Q: What is the target, and where does the binder sit?

A: It is Pcc1, a subunit of the KEOPS complex, from Halobacteriales. The binder, a nanobody, lies against a strand and the neighbouring helical surface.

Q: Here are the sequences, numbered sequentially along each chain rather than by an antibody scheme.

Target: MSRPHAATLVFDYADSTAARLVAASVEQELDDIEGDRTHATLTRSEASIEVRVTADDLTALRAGMNTWFSLVEVAESVAEV

Starting nanobody: QVQLVESGGGLVQAGDSLRVSCAGSGFTESDLVIGWFRQAPGKEREFVASIMNPRIRLYADSVRGRFTISRDNAESMMYLQMNSLKPEDTAVYYCAAHRADDRDVDEPDSPAYWGQGTQVTVSS

A model of the two together, with the target as the first chain:
């Protein structure tokens, strides 16, 4: 069942190596952190990462976006990017 | 005093591209998160896009893949490049600013500062 609310976060990096490292770290956590009311997909393109979050309602959407924003920030810190 | 001034709106046909601009003054760019909202006739103002820092951009799903937000801090300018325009993109487009620690950038009541708006009309 598709969720009616969605938004997309785009993260830009200096080069494709940085994006690949962050994406790999985040991809390992995808299935473990999705809740019942949100879903997310990750796409990597060149030096960018795109995280599309879908949710049952606006409150869930904002919570999902904040969770993914924080997760990507942690992955960036680990990858030293 | 924070001021935001939009420009670049106009009348275009479906499928066309258009770039709207936002000139900002009265603030340090690191203190504010700048973005775009739009309001179609008879509808509530809705979030379009935001640039939270040079590397992080947020887009509403309705514009994903078609619109690109960018920022030129040296010129205190923000741009919204709108490609593959559709009639449903017709609206007044507003530049808006949030405080840097505000994570509710997609909430229409959250921005502290607004521009006057620029009209974009897309005919079919």
């Amino acid at each position: 069942m598709s969720r009616p609310h969605a938004a997309t976060l785009v993260f830009d990096y200096a080069d494709s190596t940085a994006a690949r490292l962050v994406a790999a770290s985040v991809e390992q956590e995808l299935d473990d952190i999705e809740g019942d009311r949100t879903h997310a997909t990750l796409t990597r393109s060149e030096a960018s990462i795109e995280v599309r979050v879908t949710a049952d309602d606006l409150t869930a959407l904002r919570a999902g976006m904040n969770t993914w924003f924080s997760l990507v920030e942690v992955a960036e810190s680990v990858a030293e990017v | 005093q924070v001021q935001l001034v939009e420009s670049g709106g106009g009348l275009v046909q479906a499928g066309d591209s258009l770039r709207v601009s936002c000139a900002g003054s009265g603030f340090t760019e690191s203190d504010l998160v700048i973005g775009w909202f739009r309001q179609a006739p008879g509808k509530e103002r809705e979030f379009v896009a935001s640039i939270m820092n040079p590397r992080i951009r947020l887009y509403a799903d309705s514009v994903r893949g078609r619109f690109t937000i960018s920022r030129d801090n040296a010129e205190s300018m923000m741009y919204l490049q709108m490609n593959s325009l559709k009639p449903e993109d017709t609206a007044v487009y507003y530049c808006a600013a949030h405080r840097a620690d505000d994570r509710d950038v997609d909430e229409p009541d959250s921005p502290a500062y607004w521009g006057q708006g620029t009209q974009v009309t897309v005919s079919s």

How do they meet?

A: Every structure and outcome here is a model's prediction, presumably reasonable but never measured. In the nanobody's CDR2, R55, R57 and Y59 form backbone hydrogen bonds with target D12, V10 and T8, while CDR3 gathers around target R62. Each step makes swaps in the parent sequence, the best design so far.

Q: What happens with R55E and E107W?

A: Predicted affinity is about unchanged, so the parent sequence stays. Position 55 loses its backbone bond to target D12 and salt bridge to target E76. W107 trades a salt bridge with target R62 for packing against target A7, L58, L61 and R62. That gain may offset the losses.

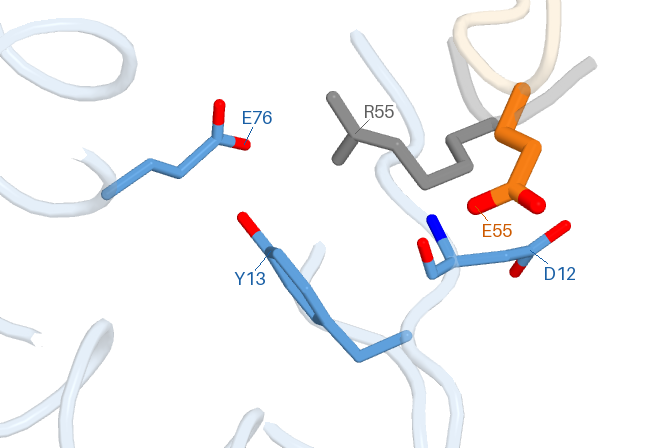
R55E near target D12, Y13 and E76, with the old side chain gray, the new one orange and target residues blue. Only one of the repeated predictions is pictured each time, with dashes for its possible hydrogen bonds; the text goes by what most predictions agree on, which may be fewer bonds.

Q: And I56T with L58F?

A: The pair ranks lower and is dropped. In the parent sequence, I56 rests against target F11 and F69, and the nanobody's L58 against target L9 and M65. The variant cannot be placed reliably, so no new contacts explain the result.

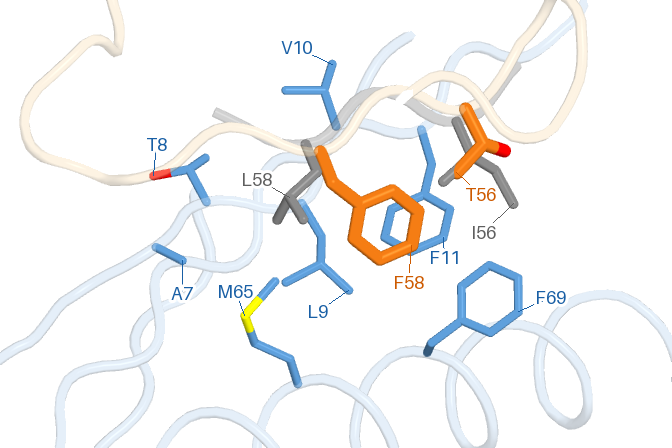
I56T and L58F beside target L9, F11, M65 and F69.

Q: What about L58M and D106I?

A: Predicted affinity rises, and both swaps carry forward. M58 still touches target L9 and M65. I106 replaces a salt bridge to target R62 with packing against that residue and target L61. Nanobody D61 and R103 also gain hydrogen bonds to target A6 and S70, respectively. A nonpolar side chain may suit this helical patch, though neither swap is tested alone.

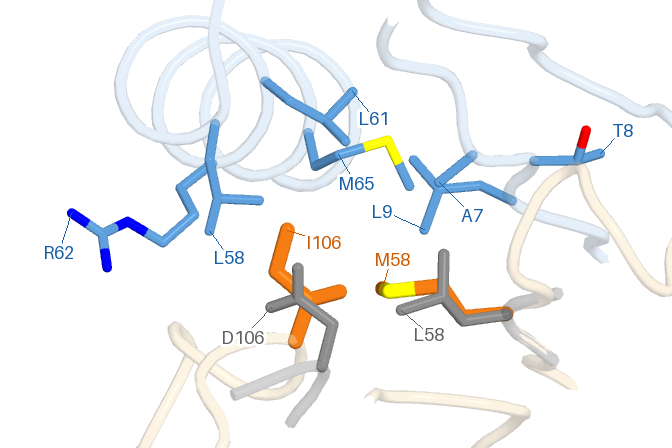
L58M and D106I with target L9, L61, R62 and M65.

Q: How do Y59S and R103W fare?

A: They rank about level with the parent sequence and are not kept. S59 holds the backbone bond to target T8 but loses the ring's contact with target V10. W103 exchanges polar links to target S70 and E73 for packing on target L9 and N66, still touching target F69. Nanobody E107 also lets go of target R62.

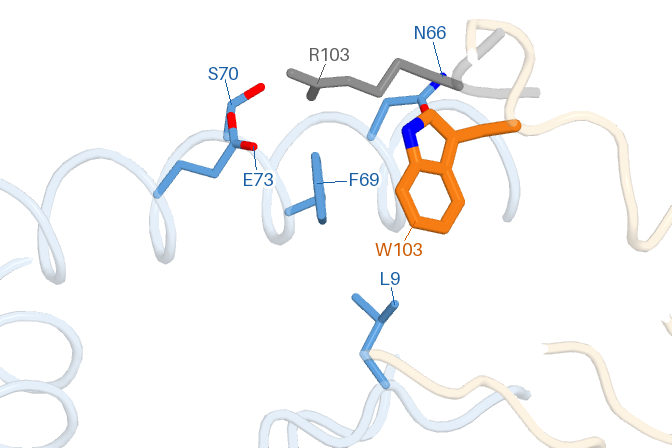
R103W among target L9, N66, F69, S70 and E73.

Q: What do R57S and V105F do?

A: This design is predicted to bind more tightly and becomes the parent sequence. S57 keeps the backbone bond to target V10, while giving up arginine's packing there and its salt bridge to target D12. Position 105 has no consistent target contact before or after. The contacts leave this gain unexplained.

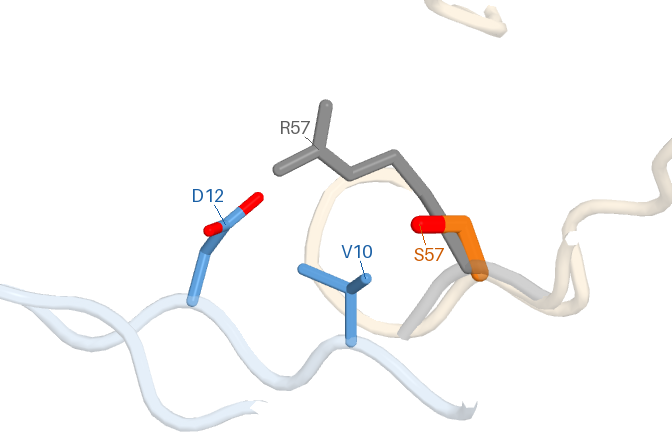
R57S beside target V10 and D12.

Q: And R55Y with I56F?

A: Predicted affinity falls sharply, so neither stays. Y55 retains the backbone bond to target D12, but loses packing there and the salt bridge to target E76. F56 adds target L9 to that position's contacts. The missing charge, the extra bulk at 56, or both could be responsible.

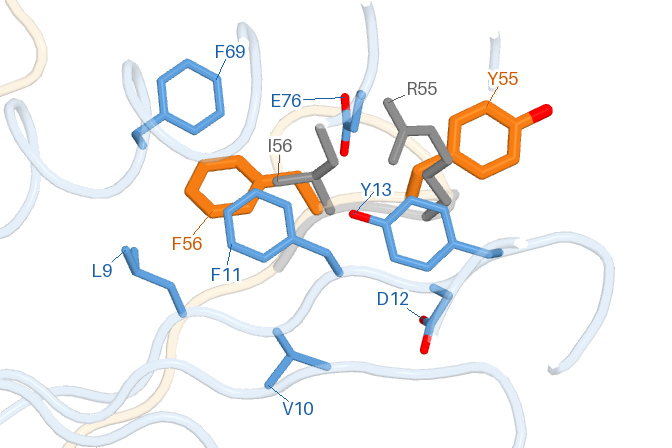
R55Y and I56F near target L9, F11, D12, F69 and E76.

Q: What comes of R55Q and S57A?

A: The variant ranks far lower and is set aside. Both backbone bonds survive, but neutral Q55 neither packs against target D12 nor forms a salt bridge with target E76. Nanobody D104 also loses its packing against target R62. Backbone pairing alone seems insufficient.

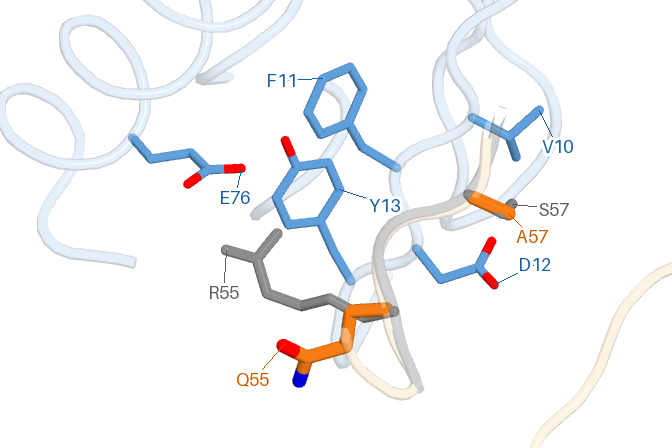
R55Q and S57A with target V10, D12 and E76.

Q: How about R55F and S57R?

A: By the model, this design is much less likely to bind, and the parent sequence stands. F55 keeps both contacts with target D12 but has no charge for target E76. R57 regains its salt bridge to target D12, which apparently cannot compensate, and the reversion may carry its own cost.

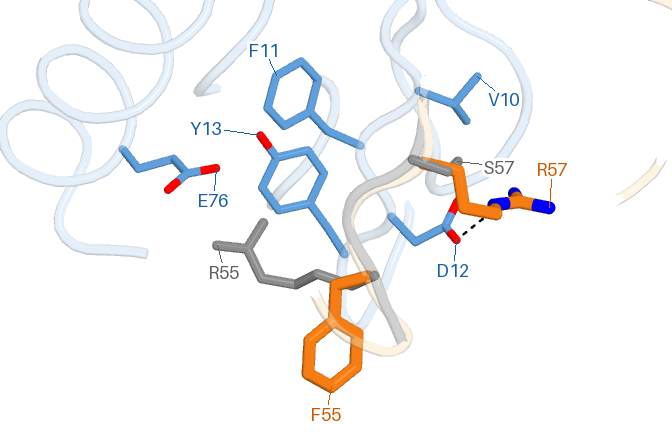
R55F and S57R alongside target V10, D12 and E76.

Q: What happens with R103F and E107T?

A: The pair ranks higher and joins the parent sequence. R103 lies against target F69 and pairs with target E73, whereas F103 only grazes target N66. T107 leaves target R62 to rest against target L58. Those salt bridges may be worth little, as is common for exposed ones, but the contacts do not clearly account for the gain.

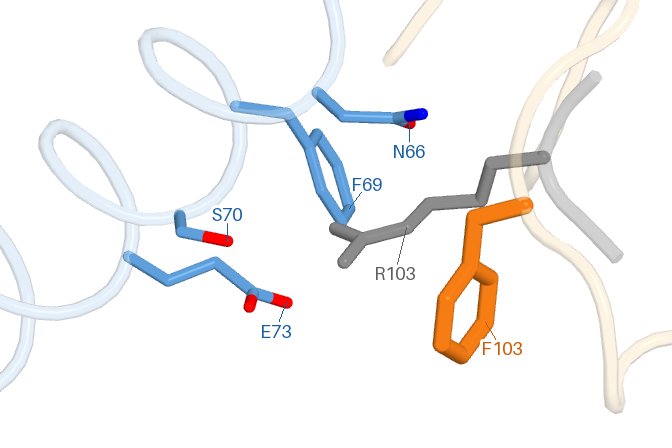
R103F near target N66, F69, S70 and E73.

Q: And D104Q with S110T?

A: Predicted affinity hardly moves, and neither is adopted. Q104 gives up packing and a salt bridge with target R62 and touches target N66 instead, perhaps an even trade. Serine and threonine at 110 both merely brush target R62.

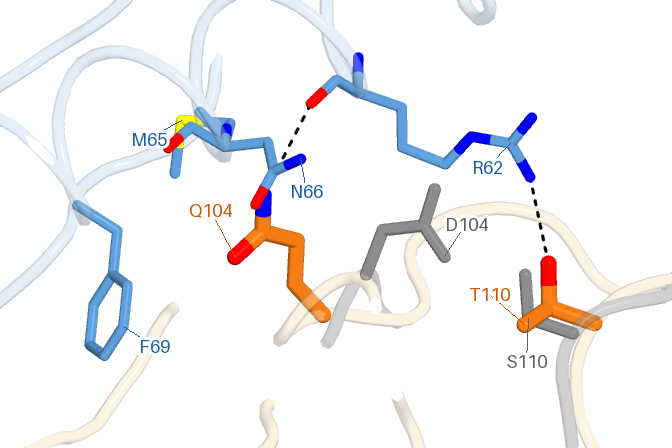
D104Q and S110T with target R62, M65, N66 and F69.

Q: What about S57Y and Y59R?

A: The ranking is much the same, so the parent sequence remains. Both backbone bonds persist. Y57 takes over the packing against target V10, while R59 lies against target T8 and forms a salt bridge with target E50. Nanobody R64 loses its own contact with target T8, so contacts may be mostly redistributed.

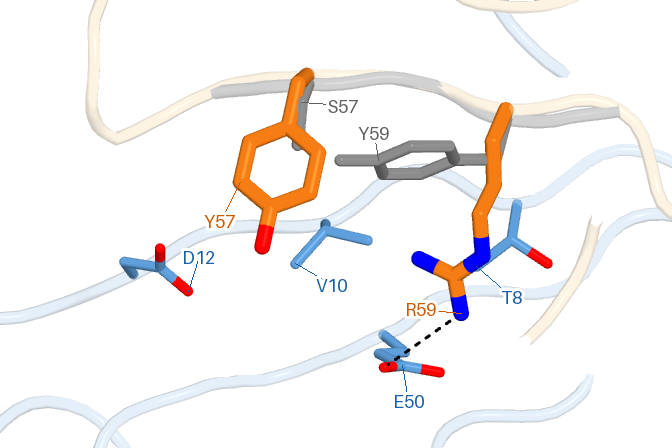
S57Y and Y59R beside target T8, V10, D12 and E50.

Q: How do I56V and D104N fare?

A: They are predicted to bind about as tightly as the parent sequence, which stays. Valine, branched like isoleucine, still meets target F11 and F69. N104 replaces the salt bridge to target R62 with hydrogen bonds to target R62 and N66, plausibly a comparable polar attachment.

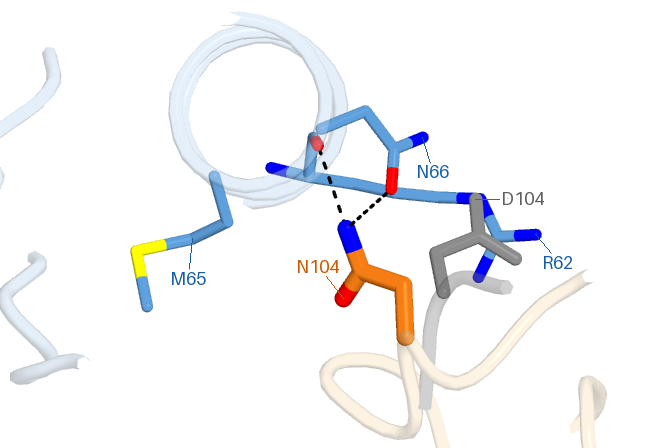
D104N with target R62, M65 and N66.

Q: What do R55K and Y59S do?

A: Predicted affinity is far lower, and both are discarded. The backbone bonds hold, but K55, although positive, loses the salt bridge to target E76 and packing against target D12. S59 loses contact with target V10. Since Y59S appears earlier in a neutral pair, lysine is the likelier cause, perhaps because it lacks arginine's reach and broad charged tip.

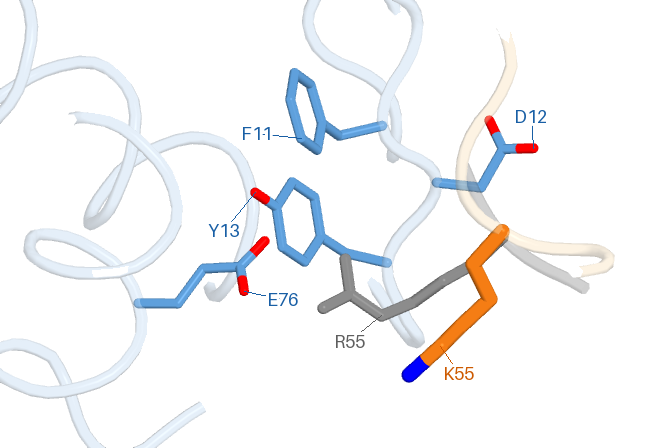
R55K near target F11, D12, Y13 and E76.

Q: And R55I with M58Y?

A: This variant is predicted to bind far more weakly and is not kept. I55 preserves the contacts with target D12 but cannot pair with target E76. Y58 still meets target L9 and M65, and nanobody F103 gains packing against target M65 and N66. The lost salt bridge is again a suspect, though tyrosine may contribute.

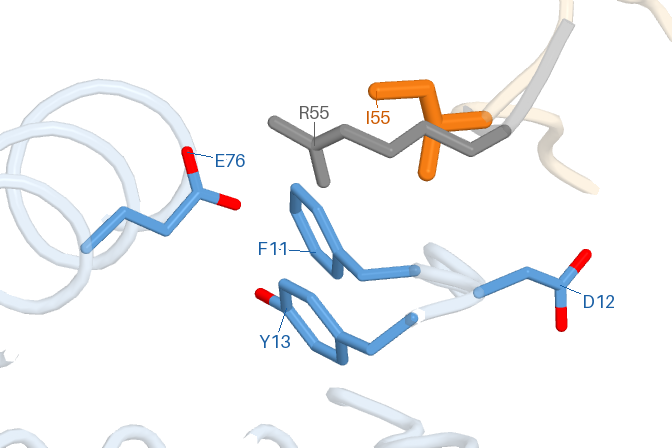
R55I beside target F11, D12, Y13 and E76.

Q: What comes of Y59I and D104G?

A: Predicted affinity holds roughly steady, leaving the parent sequence in place. I59 keeps the backbone bond to target T8 without packing against target V10, and G104 only skims target R62 and N66. Neither original side chain appears essential.

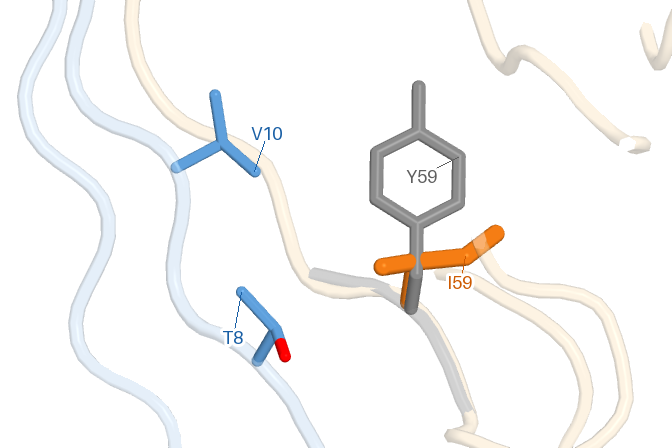
Y59I with target T8 and V10.

Q: How about I56L and S57A?

A: The design ranks lower and is dropped. L56 still touches target F11 and F69, and A57 keeps its backbone bond to target V10. However, the nanobody's unchanged R55 loses its salt bridge to target E76, suggesting that its neighbours help position it.

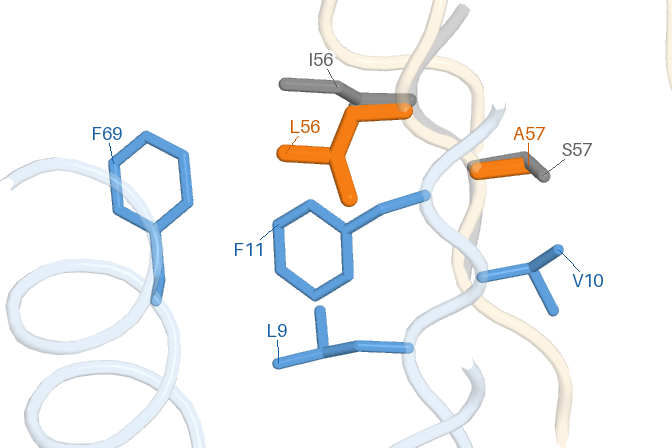
I56L and S57A near target L9, V10, F11 and F69.

Q: Which design is best overall?

A: The one carrying R57S, L58M, R103F, V105F, D106I and E107T. It ranks far higher than the start, with moderate confidence in its predicted interface.

Final nanobody: QVQLVESGGGLVQAGDSLRVSCAGSGFTESDLVIGWFRQAPGKEREFVASIMNPRISMYADSVRGRFTISRDNAESMMYLQMNSLKPEDTAVYYCAAHRADDFDFITPDSPAYWGQGTQVTVSS

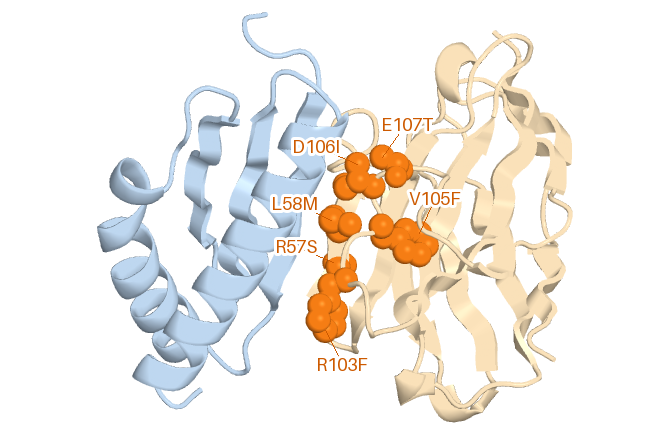
The final complex, with the target pale blue, the nanobody pale orange and side chains that differ from the start as orange spheres.

Q: What does this target want from a binder?

A: The predictions favor CDR2 backbone pairing with the target strand through positions 55, 57 and 59, flanked by salt bridges from framework D61 and R64 to target R52 and E50. Serine suffices at 57, and 59 accepts varied side chains.

At 55 they favor arginine reaching target E76. Every pair that replaces it ranks far lower except R55E with E107W, made in the starting design, where tryptophan may compensate. Isoleucine or valine suits 56, against target F11 and F69, and methionine suits 58, against target L9 and M65.

In CDR3, the favored design carries fewer charged residues, with I106 against target L61, R62 and M65 and T107 against target L58, while 104 is permissive. Because all swaps come in pairs, these preferences are inferences. The predictions argue against replacing R55, even with lysine, and for caution with aromatic rings at 56 or 58 and threonine or leucine at 56.